Side-chain swaps in an antibody Fv against a DUF3791 protein

The target was a DUF3791 domain-containing protein from Bacteroidales.

Target sequence: MDKYQTDTYKKIHFAVMAIEASARKAHLSGKEMHDRLKRQDLIHKRLFRYYEQLHTQSLEWVTDDTIETLHNWEQEEKESKVC

Starting Fv, with heavy chain (HC) and light chain (LC) each numbered sequentially: VH: QVQLVQSGAEVKKPGSSVKVSCKASGYNFTYGAISWVRQAPGQGLEYLGIIHAFKGYINYNEKFKGRVTITADKSTSTAYMELSSLRSEDTAVYYCARAEERWILRNWSIDVWGQGTMVTVSS VL: DVVMTQSPLSLPVTLGQPASISCRSSQSLVNEDGDILLYWFQQRPGQSPRRLIYKGSKRSSGVPDRFSGSGSGTDFTLKISRVEAEDVGVYYCMQSIELPLTFGQGTKLEIK

The predicted pose of the binder on its target:
Amino acid sequence: MDKYQTDTYKKIHFAVMAIEASARKAHLSGKEMHDRLKRQDLIHKRLFRYYEQLHTQSLEWVTDDTIETLHNWEQEEKESKVC
Amino acid sequence: QVQLVQSGAEVKKPGSSVKVSCKASGYNFTYGAISWVRQAPGQGLEYLGIIHAFKGYINYNEKFKGRVTITADKSTSTAYMELSSLRSEDTAVYYCARAEERWILRNWSIDVWGQGTMVTVSS
Amino acid sequence: DVVMTQSPLSLPVTLGQPASISCRSSQSLVNEDGDILLYWFQQRPGQSPRRLIYKGSKRSSGVPDRFSGSGSGTDFTLKISRVEAEDVGVYYCMQSIELPLTFGQGTKLEIK
């Protein structure tokens, strides 16, 4: 098992844990949370890209970060459509 | 409706301290940070620092490090800025503003401002 | 620190005429995703700053369409297509690409 395959597995596992915890706190299904994060490209742009910074934080910290970020990006999308 | 309501104006003597409060309402305080910015009379805007209480993150402008202390009370959704060893040059309107994080602890966006708190330092 | 330089610092304008305010940064304000981290605020006399433009060109809710932002990289412009009396105040650009947040010096818009 090479380093690249191991790193990818770690990032996927981390993202699954973050999505499930965020869904629970936001009172959404895992699918609903995943689909909203994917629509904003936050699986890649946040959870994968910043894996090294995020995976050392508590699950509670990551959960709050994920929910905050999703909210902010969704609100910005709504604002841009009003124009 | 997002609101930031600050404590009232203060008149202080040189060498003393001032503590300004900023109560947030109309949004979940967990999902935002509070930035502090001041404006001396007839002058521009100057960043003091930022706090994200739930993430345990605080940043101070190096120019004020050692004199500025920023804290928050999560239970009351209130942020505080304390400036010590006051000088006449610290006479300014002090603003709090809601800050949103775009990238992990980076790329902050300021959107909503409090009404401002005038702090006058005179002998 | 990112230095933000505004011009002009004083801008007298005739009612109904256009106005243009320039802002230059000491480094690029474009992040890894191509977002422009440049903001414009309006401060009317005796009031708190109000955000007009975010991400270089996007109008905040409730901002009239006579306000527009443009630019990329290090050069940015706020334009008012037809100045109204209510537009009197000081305009600030701000960068948020890194801390400390830094502002331009301000441009005072007055009706002549």

All structures and binding outcomes described here were predicted by computation, and none was measured.

The first mutant was HC E100→I, at a CDR-H3 glutamate that rested against target N72. Predicted affinity rose sharply, and the mutant became the current lead. The isoleucine still lay against N72, while HC Y31 reached target H71, and new hydrogen bonds joined HC R102 to target W73 and HC R106 to target Y50. Some packing on target K45 and R49 was lost. A nonpolar side chain probably sat more comfortably than a carboxylate on this acidic stretch of the target.

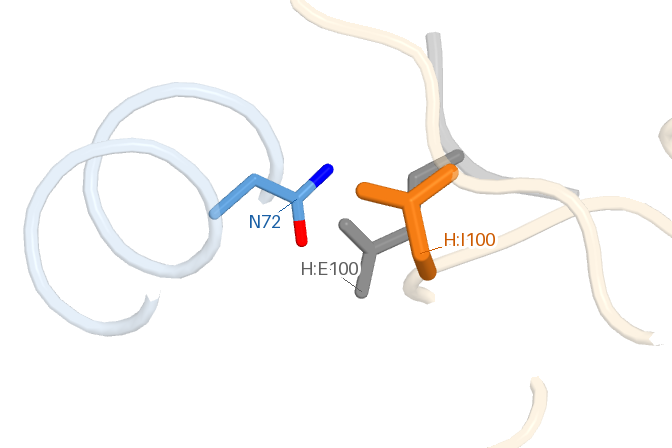
HC E100→I beside target N72, with the old side chain in gray, the new one in orange and the target in blue. Each close-up shows one of several predicted models, with close polar atoms joined by dashes; the discussion ignores those that don't recur across predictions.

LC D33→Q replaced a CDR-L1 aspartate that formed a salt bridge with target R49. The swap was disfavored by the calculation and was dropped. Glutamine exchanged the bridge for hydrogen bonds to target Y50 and the backbone of target K45, and the heavy chain lost backbone hydrogen bonds to target N72 and W73. A neutral side chain may have suited this site less well than a charged one.

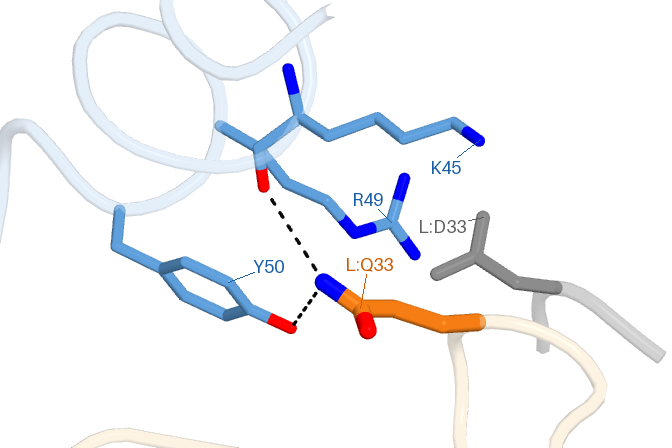
LC D33→Q with target K45, R49 and Y50.

In CDR-H2, HC K55→N removed a lysine that lay against target W61 and D65 and formed salt bridges with D65 and E68, although it also came near the positive target R46. Predicted affinity fell steeply, and the lysine was kept. The mutant could not be placed on the target with confidence, so its contacts were uncertain. Short, neutral asparagine presumably could supply neither the reach nor the charge of lysine.

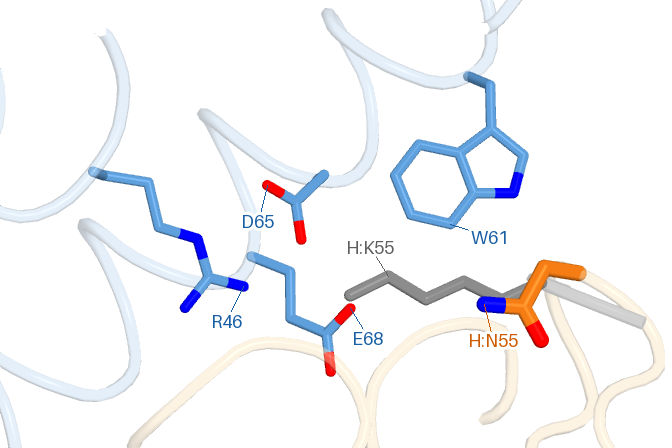
HC K55→N laid onto the earlier design's pose, with target R46, W61, D65 and E68.

LC D33→I put a branched hydrocarbon in place of the aspartate paired with target R49. This swap was expected to hurt, and the current lead stood. Isoleucine made nonpolar contact with target R49 and W73, but the salt bridge went, along with the same heavy-chain contacts lost with glutamine. The added packing apparently did not make up for these changes.

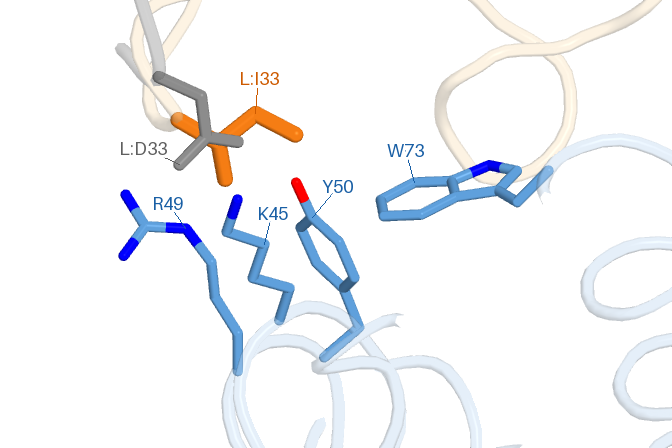
LC D33→I with target K45, R49, Y50 and W73.

HC F54→N changed a CDR-H2 phenylalanine that had no lasting contact with the target. The calculation favored the mutant, which became the current lead and carried HC I100 with it. Asparagine formed a hydrogen bond to target D64, and a backbone hydrogen bond with target N72 shifted from HC E101 to HC Y31. The likely benefit was a compact hydrogen-bond donor beside a carboxylate to which the phenyl ring had offered little.

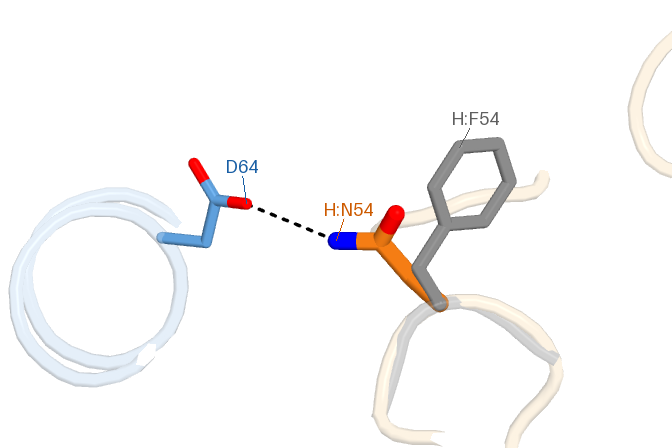
HC F54→N with target D64.

The swap LC Y54→R involved a framework tyrosine that leaned on target E76. Predicted affinity was essentially unchanged, so the tyrosine stayed. Arginine kept that packing and added a salt bridge to E76 and a hydrogen bond to target S80. These polar contacts may have only repaid the cost of ordering a flexible side chain and taking it out of water.

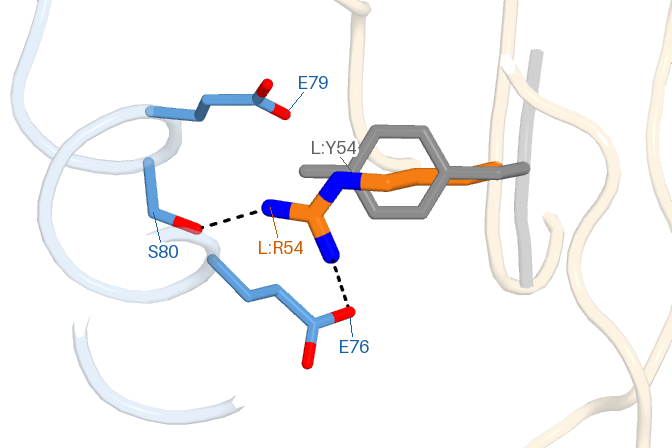
LC Y54→R with target E76, E79 and S80.

HC I100→D exchanged the isoleucine lying against target N72 for aspartate. It was strongly disfavored by the calculation and was set aside. The shorter side chain only grazed N72, and the hydrogen bond from HC R106 to target Y50 disappeared. Both acids had now fared far worse than isoleucine, which suggested that negative charge was unwelcome here and nonpolar bulk useful.

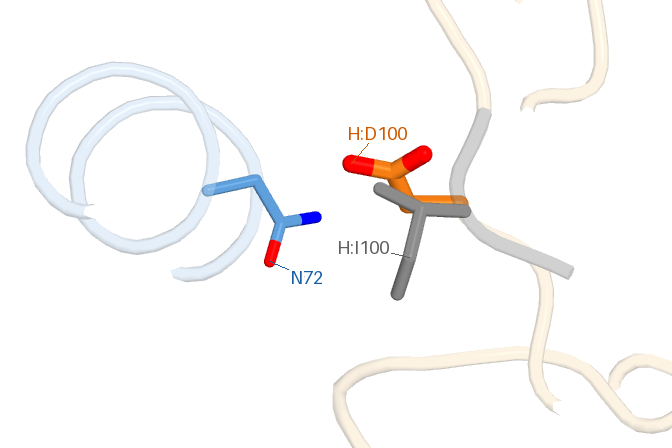
HC I100→D with target N72.

In CDR-H1, HC Y31→P replaced a tyrosine that covered target I67, E68 and H71 and shared a backbone hydrogen bond with N72. The fall in predicted affinity was large, and the swap was not kept. Proline made no persistent contact, although HC F29 now met target I67 and E68 and HC N28 hydrogen-bonded to H71. The loss of packing at this position probably mattered, and proline's constrained backbone may also have reshaped the loop.

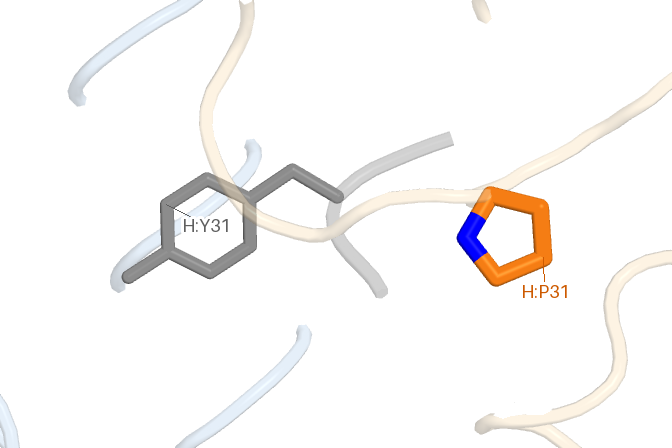
HC Y31→P, with the old binder laid onto the new pose and no target residue near enough to draw.

HC R102→T altered a CDR-H3 arginine that lay on target W73, formed a salt bridge with E76 and shared a backbone hydrogen bond with R46. Predicted affinity fell, leaving the current lead in place. Threonine merely brushed target R46, and HC R106 lost its hydrogen bond to target Y50. The site appeared to call for a long, positive side chain able to engage both the aromatic ring and the acid.

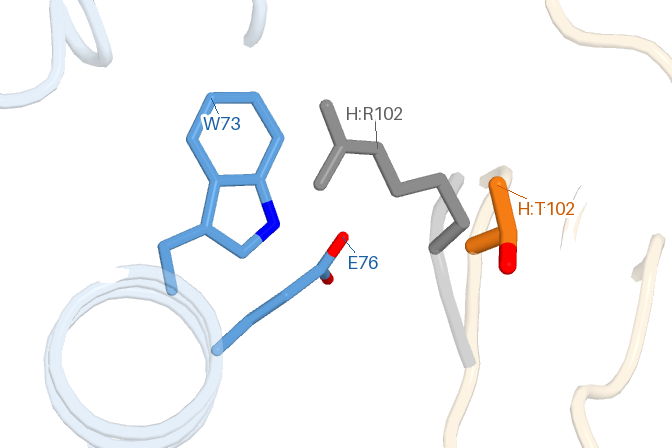
HC R102→T with target W73 and E76.

Further along that loop, HC I104→L changed an isoleucine in contact with target R46, Y50 and L54. The swap was expected to help, and it joined HC I100 and HC N54 in the current lead. Leucine kept the old partners and also reached target Q53 and W61. Elsewhere, HC K55 gained a backbone hydrogen bond with target W61, while HC W103 came away from target Y50. Because leucine and isoleucine are isomers, the gain probably reflected shape, with branching farther from the backbone fitting this patch better.

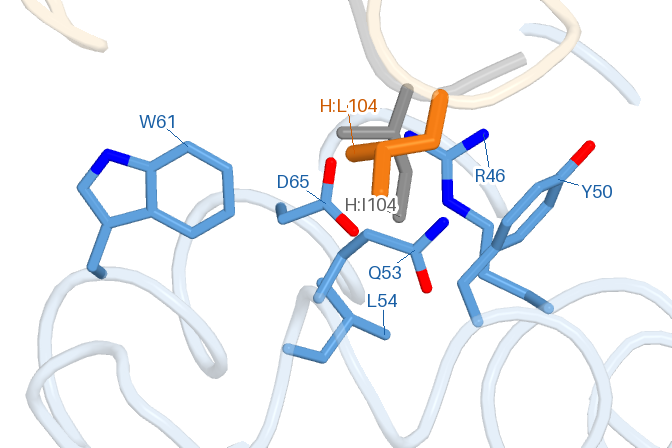
HC I104→L with target R46, Y50, Q53, L54, W61 and D65.

LC R59→M removed the charge of a CDR-L2 arginine that did not consistently touch the target. The calculation was indifferent, and the swap was not adopted. Methionine found no regular partner either, as might be expected of a position outside the interface.

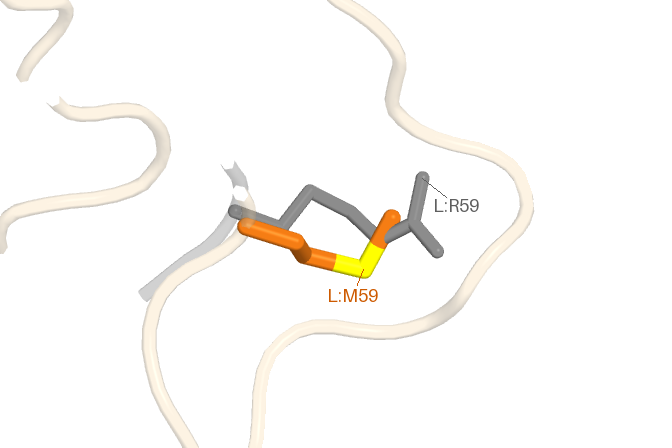
LC R59→M, with no target residue near enough to draw.

LC D33→R reversed the charge of the aspartate, which in the current lead touched target K45 and paired with target R49. Predicted affinity held about level, and the aspartate was retained. Arginine lay against R49 despite their like charges and hydrogen-bonded to target Y50, while HC K55 gained a salt bridge with target E68 and HC W103 returned to Y50. The aspartate's salt bridge therefore seemed dispensable, perhaps because these gains offset its loss. The contacts did not fully explain why arginine was tolerated when glutamine and isoleucine were not.

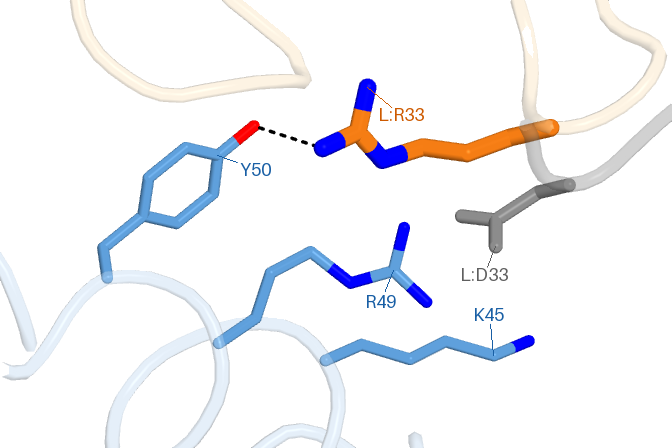
LC D33→R with target K45, R49 and Y50.

With LC S57→W, a large aromatic residue replaced a CDR-L2 serine that had no stable contact with the target. It was expected neither to help nor to hurt, and was not carried forward. Nearby LC K58 gained a salt bridge with target E76, but the tryptophan itself stayed unengaged, so its bulk apparently had nothing to pack against.

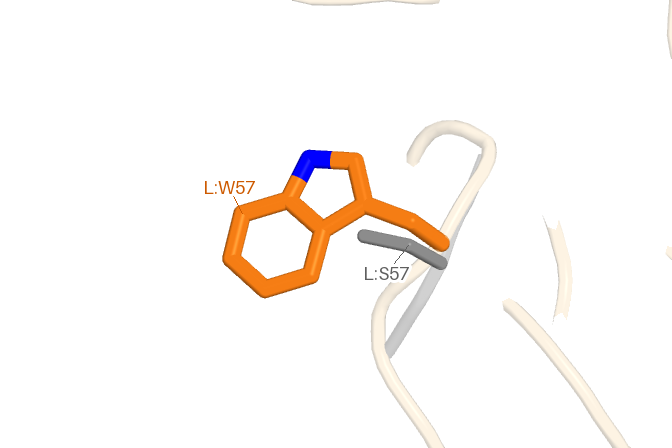
LC S57→W, with no target residue close enough to show.

HC N54→H replaced the asparagine that hydrogen-bonded to target D64. The calculation disfavored this mutant, and asparagine remained. Histidine preserved the hydrogen bond and also pressed against D64, but neighboring HC K55 lost its backbone hydrogen bond with target W61. Since both histidine and phenylalanine did worse than asparagine, a ring may have fitted this part of the loop less well than a small amide.

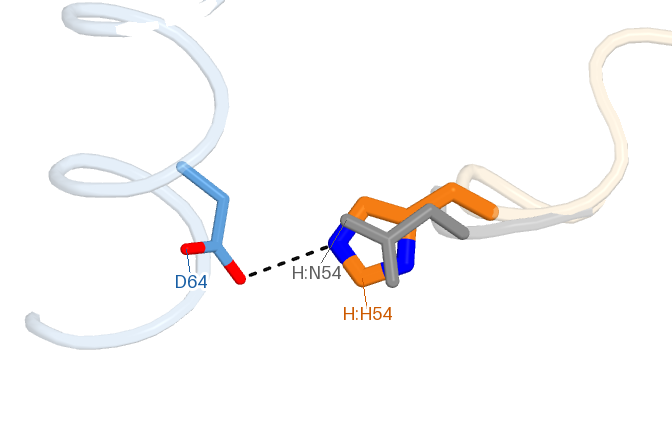
HC N54→H with target D64.

HC Y31→I put an aliphatic side chain where the tyrosine lay across target I67, E68 and H71. There was no clear change in predicted affinity, and the current lead was kept. Isoleucine lost I67 but held E68 and H71, and HC G32 gained a backbone hydrogen bond with target E68. Set beside the proline result, this suggested that the position needed packing and a suitable backbone more than an aromatic ring.

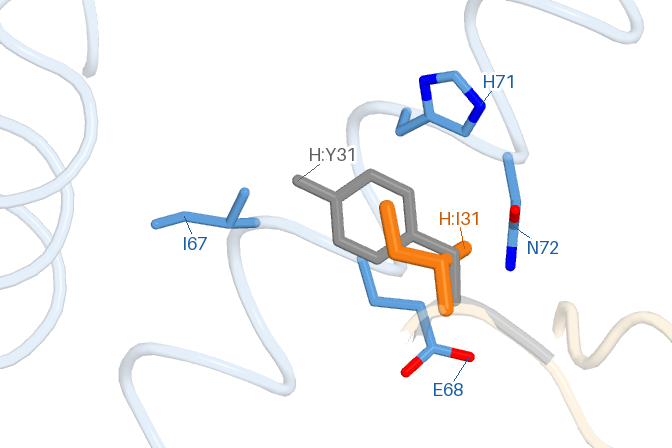
HC Y31→I with target I67, E68, H71 and N72.

The best design overall combined HC E100→I, HC F54→N and HC I104→L with an unchanged light chain. The calculation strongly favored it over the starting Fv, and its interface was predicted with confidence.

Final sequence: VH: QVQLVQSGAEVKKPGSSVKVSCKASGYNFTYGAISWVRQAPGQGLEYLGIIHANKGYINYNEKFKGRVTITADKSTSTAYMELSSLRSEDTAVYYCARAIERWLLRNWSIDVWGQGTMVTVSS VL: DVVMTQSPLSLPVTLGQPASISCRSSQSLVNEDGDILLYWFQQRPGQSPRRLIYKGSKRSSGVPDRFSGSGSGTDFTLKISRVEAEDVGVYYCMQSIELPLTFGQGTKLEIK

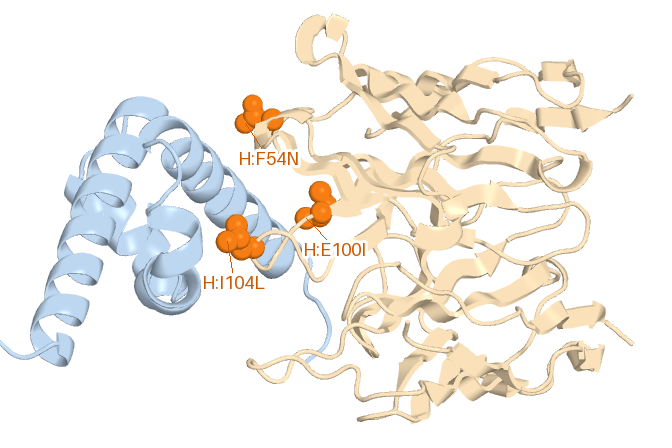
The whole final complex, with the target in pale blue, the binder in pale orange and the side chains that differ from the start as orange spheres.

Taken together, the predictions favored a binder that met the target's acidic helical surface with long, positive side chains: HC K55 against target W61 and D65, and HC R102 against target W73 and E76. They also favored nonpolar residues of the proper shape in CDR-H3, with isoleucine at HC 100 on target N72 and leucine at HC 104 among target Y50, L54 and W61. A small hydrogen-bond donor did best at HC 54, opposite target D64, and either tyrosine or isoleucine served at HC 31 to cover target E68 and H71. In the light chain, aspartate or arginine suited LC 33 beside target R49, and tyrosine or arginine suited LC 54 beside target E76.

The predictions argued against acids at HC 100, proline at HC 31, rings at HC 54, short neutral residues at HC 55 or HC 102, and glutamine or isoleucine at LC 33. Swaps at LC 57 and LC 59, where neither the old nor the new side chain engaged the target, brought no predicted gain.